The target is the response regulator of citrate/malate metabolism from Lacticaseibacillus paracasei.

Target sequence: MTNILIVEDDPMVQFIHRNYLEKIGTFDTIYSSETIAEAKKLLSSRSIQLVLLDIRLKDGNGIDFLTDLRRTKQTVDVILITAANEVNIVNVDVS

Starting nanobody, numbered sequentially along the chain: QVQLVESGGGLVQPGRSLRLSCAASGYTSSFIIMAWYRQAPGKQRELVASIFSSGRLNYADSVKGRFTISRDNGKNTVYLQMNSLKPEDTAVYYCNVFLSDYWGQGTQVTVSS

Modelled complex:
């Protein structure tokens, strides 16, 4: 079971990411949030194995959020999205 | 920039096995998810298998029980062991860092009697 959370404040970019993940077809539930605050609620209330995390968000910096996740020993994998408005992978190390 | 080179393809008879390899260079840290895709002529590229750095594995239903994805510990080298090959497995096989837009030339697998 692989549930994904997309953290992205632009609804069009969220839609692009969701469609790509759905086309791949090997994931179960794809959650979305526009803010870090919503993402935290989802991570605490849902089983999520992978987070796609935009670095630039309207309520904070995605790198700061990732740092907080690791400080609290979250085991979720995170892929940072660093290219403007397109999915380009920057590999984020280690859980 | 990551560079991906696939190898190990070939022409084999149905029921035989092949082992594909993917060497990633240009980056030394482990990628979180690496995957094998395939594309047959006139068809869309489809995910075959993926492997997380955590050890989580995913397979397309069409290959479950026949294909095994693996990776070298501490390297970005990924393998696909393909057993009990069928003609419908004929395709160009690509490895990819998940969600990247880089695609190499791939390696051709042809299953025919």

Every structure and binding outcome here comes from computational prediction, and none has been measured.

## Position 32 in CDR1

We begin by changing the binder's isoleucine 32 to valine, and predicted affinity rises. Isoleucine packs against the target's Asp77, Val78, Ile79 and Val92, and its backbone hydrogen bonds to Asn91. Valine keeps only Asp77 and Ile79, so the contacts alone don't explain the gain, though a shorter hydrophobic side chain may sit more easily against this strand. The variant becomes our working design.

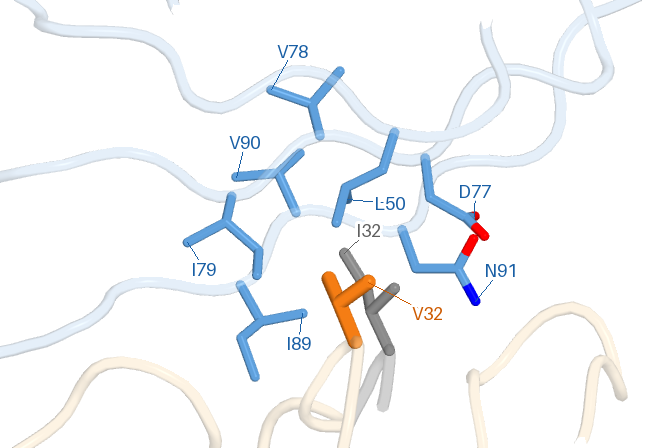
Isoleucine 32 to valine near the target's Asp77, Val78 and Ile79, with the old side chain gray, the new one orange and target residues blue. In every panel, a dashed line is a polar contact in that particular model; a bond that most other predictions lack is treated as absent in the text.

## Position 30 in CDR1

Next we take serine 30 to phenylalanine. The predicted effect is negative. Serine has no steady contact with the target, and with phenylalanine the complex cannot be placed confidently. Perhaps the large ring disturbs the loop, but we have no contacts to confirm that. Serine stays.

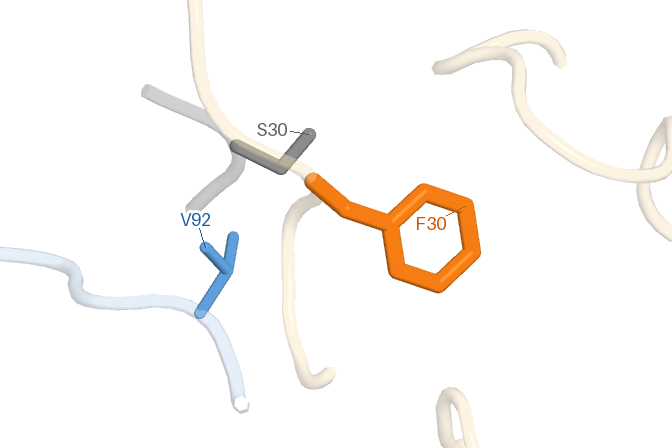
Serine 30 to phenylalanine, with the target's Val92.

## Back to position 32

Changing valine 32 to serine is predicted to be very harmful. Valine rests on the target's Asp77 and Ile79, whereas the serine variant has no reliable binding pose. Smaller is not always better, then: the position seems to need some nonpolar surface against Ile79, which a hydroxyl cannot supply. We keep valine.

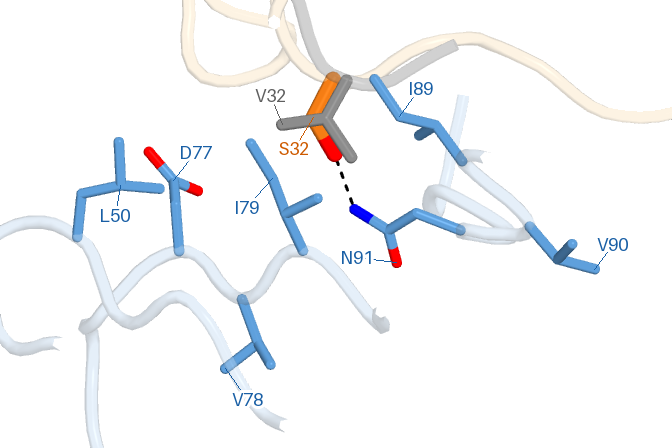
Valine 32 to serine, beside the target's Asp77, Val78 and Ile79.

## Position 99 in CDR3

Now consider leucine 99 to phenylalanine, which is predicted to be helpful. Leucine touches the target's Tyr20 and Leu52. Phenylalanine keeps both, reaches His17 and Leu21 on the helix, and adds a backbone hydrogen bond to Tyr20. The broader ring probably fills the space between helix and strand better, outweighing the contacts that binder Leu47 loses with Thr26 and binder Phe98 with Leu21. Phe99 joins the working design.

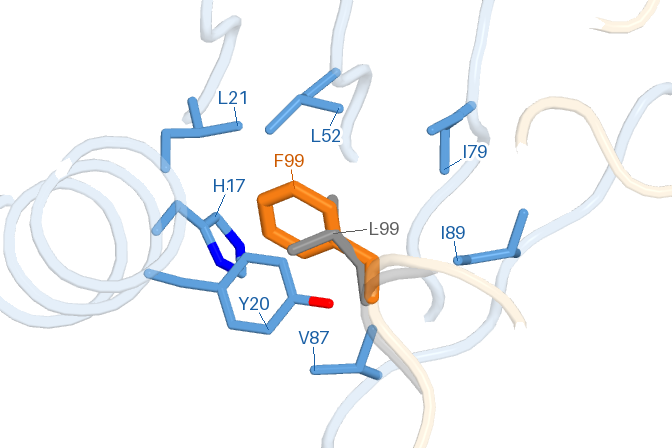
Leucine 99 to phenylalanine, among the target's His17, Tyr20, Leu21 and Leu52.

## Positions 58 and 99

This step combines asparagine 58 to aspartate in CDR2 with phenylalanine 99 to isoleucine. Predicted affinity falls sharply. Beforehand, Asn58 lies against the target's Thr26 and Phe99 spans His17, Tyr20, Leu21 and Leu52; afterwards, no dependable pose emerges. The new charge could be responsible, or the lost ring, or both. Neither substitution is kept.

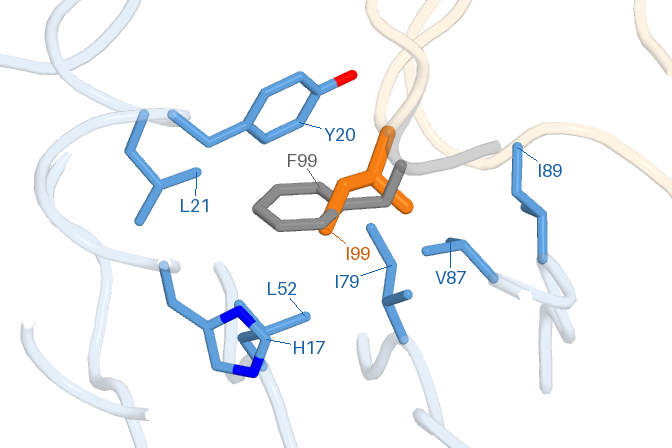
Phenylalanine 99 to isoleucine, with the target's His17, Tyr20, Leu21 and Leu52.

## Positions 33 and 56

Here we pair isoleucine 33 to valine in CDR1 with arginine 56 to asparagine in CDR2, and the predicted effect is positive. Position 33 moves from the target's Ile79 to Leu50. Arginine packs against Gln49 and hydrogen bonds to the backbone of Met1, while asparagine bonds to Thr2 instead.

Other binder residues adjust too. Val32 gains Val78, Leu47 gains Ile24, Phe52 trades Asp77 for Gln49, and Asn58 leaves Thr26. Shorter side chains may let the surfaces settle together, but we cannot credit either substitution alone. Both go forward.

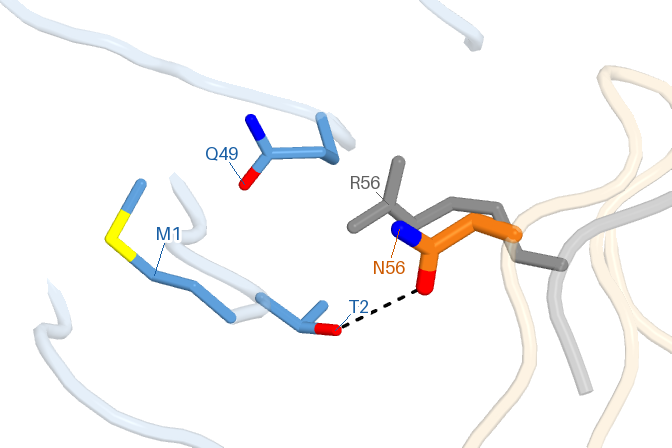
Arginine 56 to asparagine, near the target's Met1, Thr2 and Gln49.

## Positions 30 and 102

We try serine 30 to tryptophan along with tyrosine 102 to histidine in CDR3. The pair is predicted to be strongly harmful. Serine only grazes the target's Asn91, and tryptophan lies against Asp93; position 102 makes no steady contact as either residue. The earlier phenylalanine result casts suspicion on bulk at 30, although histidine may contribute. We discard both.

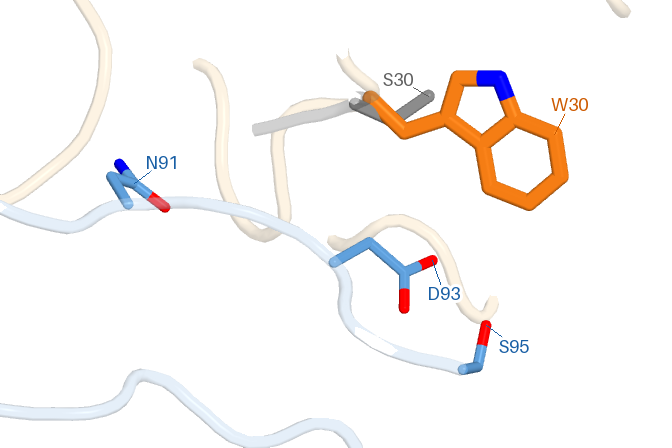
Serine 30 to tryptophan, with the target's Asn91, Asp93 and Ser95.

## Position 52 in CDR2

When we change phenylalanine 52 to glycine, predicted affinity rises. The ring packs against the target's Thr2, Gln49 and Leu50, while glycine merely brushes Asp77. But look at what happens around it: the pose shifts, binder Ser53 gains a backbone hydrogen bond to Asp77, and binder Ser54 bonds to the backbone of Gln74.

Binder Val33 also moves from Leu50 to Ile79, and the hydrogen bonds from Asn56 to the target's Thr2 and from Phe99 to its Tyr20 disappear. A plausible reading is that removing the ring gives CDR2 the room and flexibility to lie along the target's polar edge. Gly52 enters the working design.

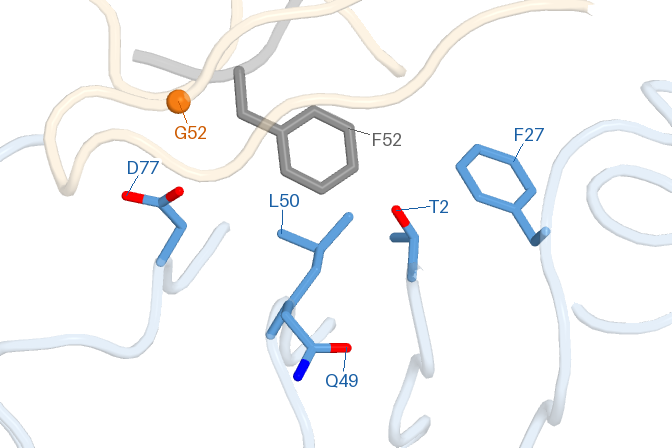
Phenylalanine 52 to glycine, with the target's Thr2, Gln49, Leu50 and Asp77.

## Position 59 in CDR2

The substitution of tyrosine 59 to lysine is predicted to be harmful. Both residues scarcely reach the target's Thr26, yet the pose shifts, and binder Ser54 loses its packing on Thr75, its bond to Gln74 and its backbone bond to Asp77. The effect looks indirect, perhaps because the ring helps support CDR2. Tyrosine remains.

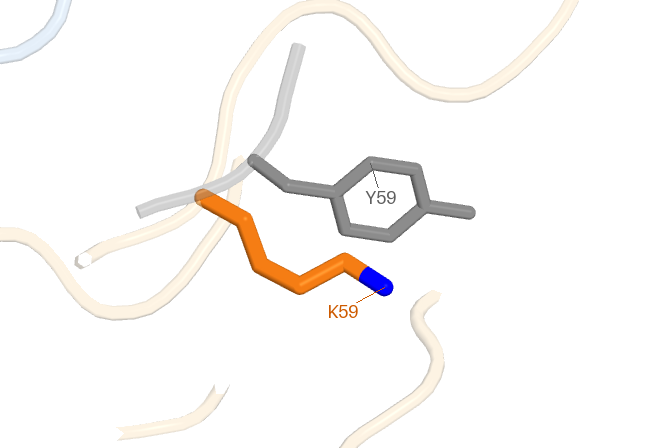
Tyrosine 59 to lysine, with no target residue close enough to draw.

## Another look at position 59

What about tyrosine 59 to phenylalanine? This is predicted to be harmless, with no real gain. The faint contact with the target's Thr26 persists. Taken with the lysine result, this suggests that the ring matters and its hydroxyl is dispensable. The working design is unchanged.

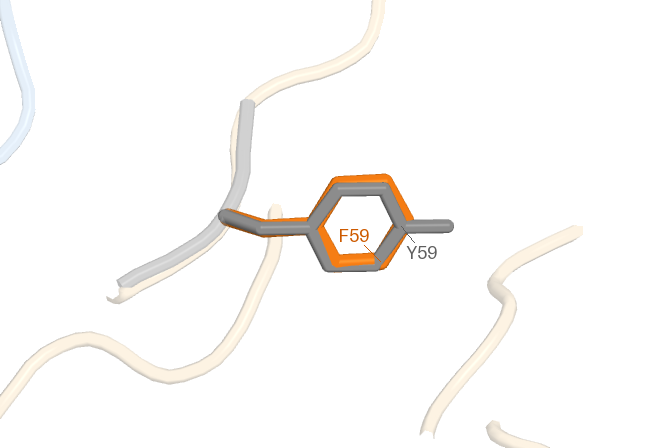
Tyrosine 59 to phenylalanine, with no target residue near enough to appear.

## Position 53 in CDR2

With serine 53 to valine, predicted affinity falls steeply. Serine hydrogen bonds to the target's Asp77 through both backbone and side chain, and the valine variant finds no convincing pose. Valine cannot replace the hydroxyl's bond, and it would probably crowd a carboxylate with nonpolar atoms. We retain serine.

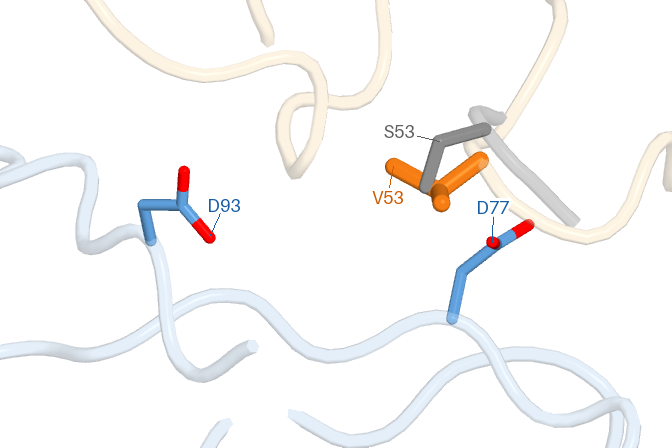
Serine 53 to valine, near the target's Asp77 and Asp93.

## Position 98 in CDR3

We turn to phenylalanine 98 to threonine, and the predicted effect is strongly negative. Phenylalanine sits in a hydrophobic cluster formed by the target's Leu21, Ile24, Phe27 and Leu50. With threonine, the binder's placement becomes uncertain. A short, polar side chain presumably leaves that cluster unfilled, so Phe98 stays.

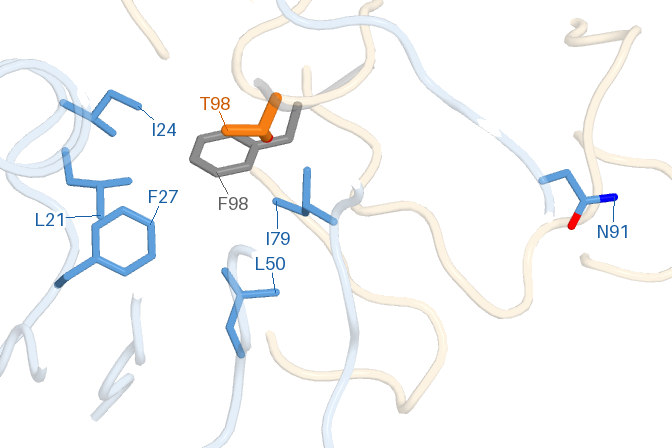
Phenylalanine 98 to threonine, among the target's Leu21, Ile24, Phe27 and Leu50.

## Position 33 in CDR1

Going from valine 33 to methionine is predicted to be harmful. Valine packs against the target's Ile79; methionine meets Leu50 instead and makes a backbone hydrogen bond to Asn91. Notice that a new hydrogen bond does not guarantee a gain. The longer, more flexible chain may fit this space less well, and we stay with valine.

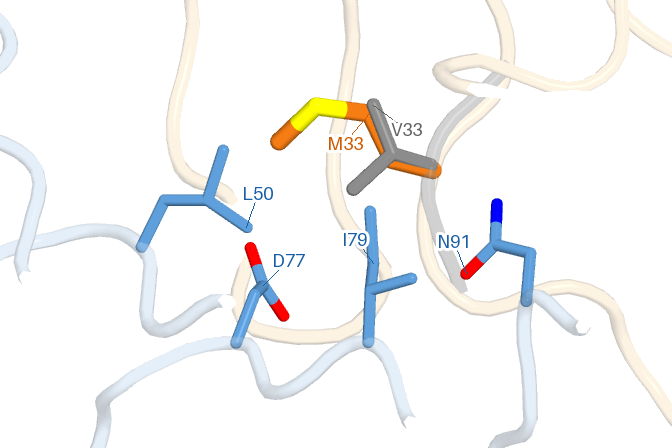
Valine 33 to methionine, with the target's Leu50, Ile79 and Asn91.

## Positions 52 and 101

This step joins glycine 52 to proline with aspartate 101 to serine in CDR3. Predicted affinity falls a long way. Gly52 lightly touches the target's Asp77, Asp101 sits near the like-charged Glu86, and the variant has no trustworthy pose. Removing that repulsion ought to help, so the likelier cause is proline restricting CDR2, but the pair doesn't separate the effects. We take neither.

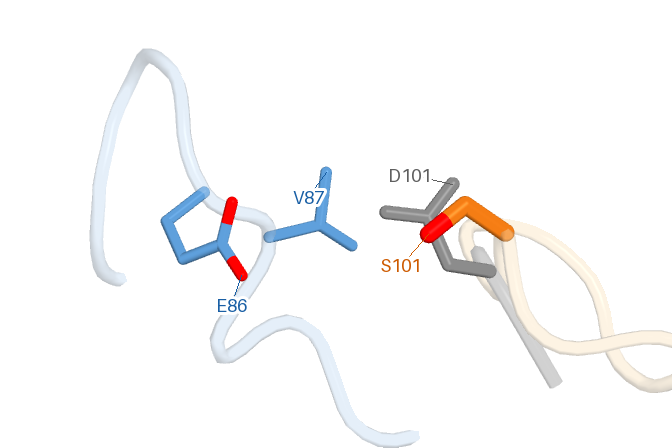
Aspartate 101 to serine near the target's Glu86 and Val87, with the variant laid onto the earlier design's pose.

## Position 56 in CDR2

For asparagine 56 to tyrosine, the predicted effect is neutral. Asparagine packs against the target's Gln49 and hydrogen bonds to Asp77 and the backbones of Gln49 and Thr75. Tyrosine spreads across Thr2, Phe27, Gln49, Leu50 and Asp77, with a backbone bond to Asp77.

Binder Gly55 gains a backbone bond to Asp77 too, but Ser53 loses its side-chain bond there and Ser54 its bond to Gln74. The added packing seems to balance the lost polar contacts. We keep asparagine.

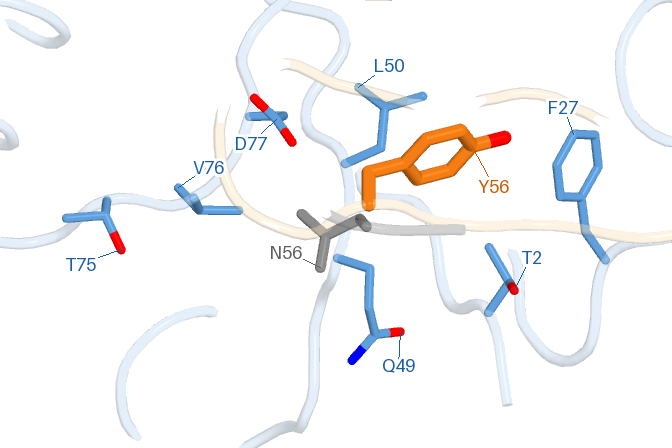
Asparagine 56 to tyrosine, with the target's Thr2, Phe27, Gln49, Leu50 and Asp77.

## Position 97 in CDR3

Changing valine 97 to isoleucine leaves predicted affinity about where it was. Valine only skims the target's Asn91, and isoleucine has no steady contact, so the extra carbon apparently finds nothing to pack against. Valine stays in the working design.

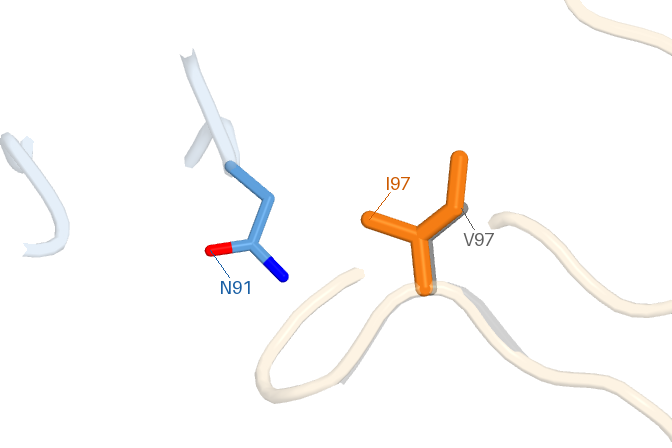
Valine 97 to isoleucine, with the target's Asn91.

## Position 54 in CDR2

Taking serine 54 to proline is predicted to be severely harmful. Serine packs against the target's Thr75, hydrogen bonds to the backbone of Gln74, and engages Asp77 through backbone and side chain. The proline variant cannot be positioned with confidence. Proline has neither a hydroxyl nor a backbone NH to donate, and it may also distort the turn. We keep serine.

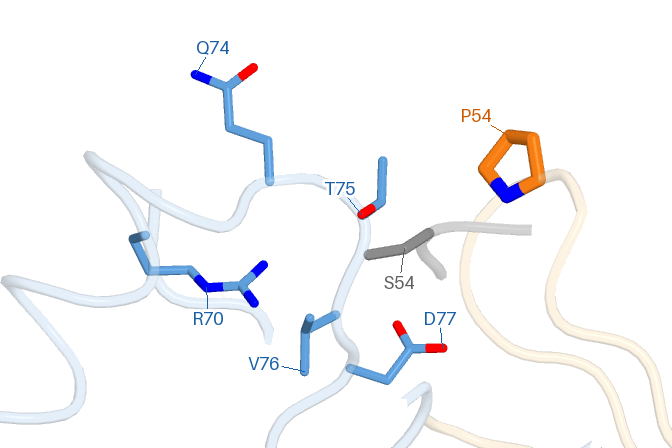
Serine 54 to proline near the target's Gln74, Thr75 and Asp77, with the variant laid onto the earlier design's pose.

## What this target wants

The best design overall carries Val32, Val33, Gly52, Asn56 and Phe99. It is predicted to bind far better than the starting nanobody, and its modelled interface is confident.

Final sequence: QVQLVESGGGLVQPGRSLRLSCAASGYTSSFVVMAWYRQAPGKQRELVASIGSSGNLNYADSVKGRFTISRDNGKNTVYLQMNSLKPEDTAVYYCNVFFSDYWGQGTQVTVSS

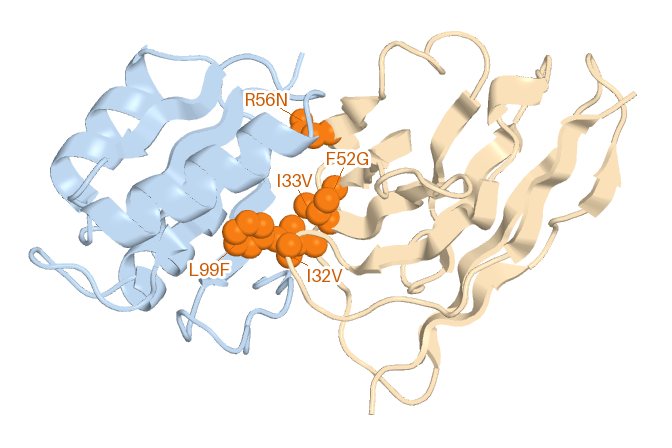
The whole final complex, with the target pale blue, the binder pale orange and side chains that differ from the start as orange spheres.

The predictions favor aromatic rings in CDR3, with Phe98 against the target's Leu21, Ile24, Phe27 and Leu50, and Phe99 against its His17, Tyr20, Leu52, Ile81 and Ile89. In CDR1 they favor compact hydrophobic residues, with Val32 on the target's Asp77 and Asn91 and Val33 on its Ile79.

In CDR2 they favor glycine at 52 and small hydrogen-bond donors at 53 and 54, facing the target's Asp77 and the loop just before it. Position 56 accepts asparagine or tyrosine, and 59 does well with either tyrosine or phenylalanine. Binder Leu47 and Asn58 cover the area around the target's Thr26, though neither is varied alone. Whether relieving the charge clash between binder Asp101 and target Glu86 would help remains open.

The predictions argue against bulk at binder position 30, serine at 32, methionine at 33, lysine at 59 and a small polar residue at 98, and against replacing serine 53 or 54 with a side chain that cannot hydrogen bond to the target's Asp77.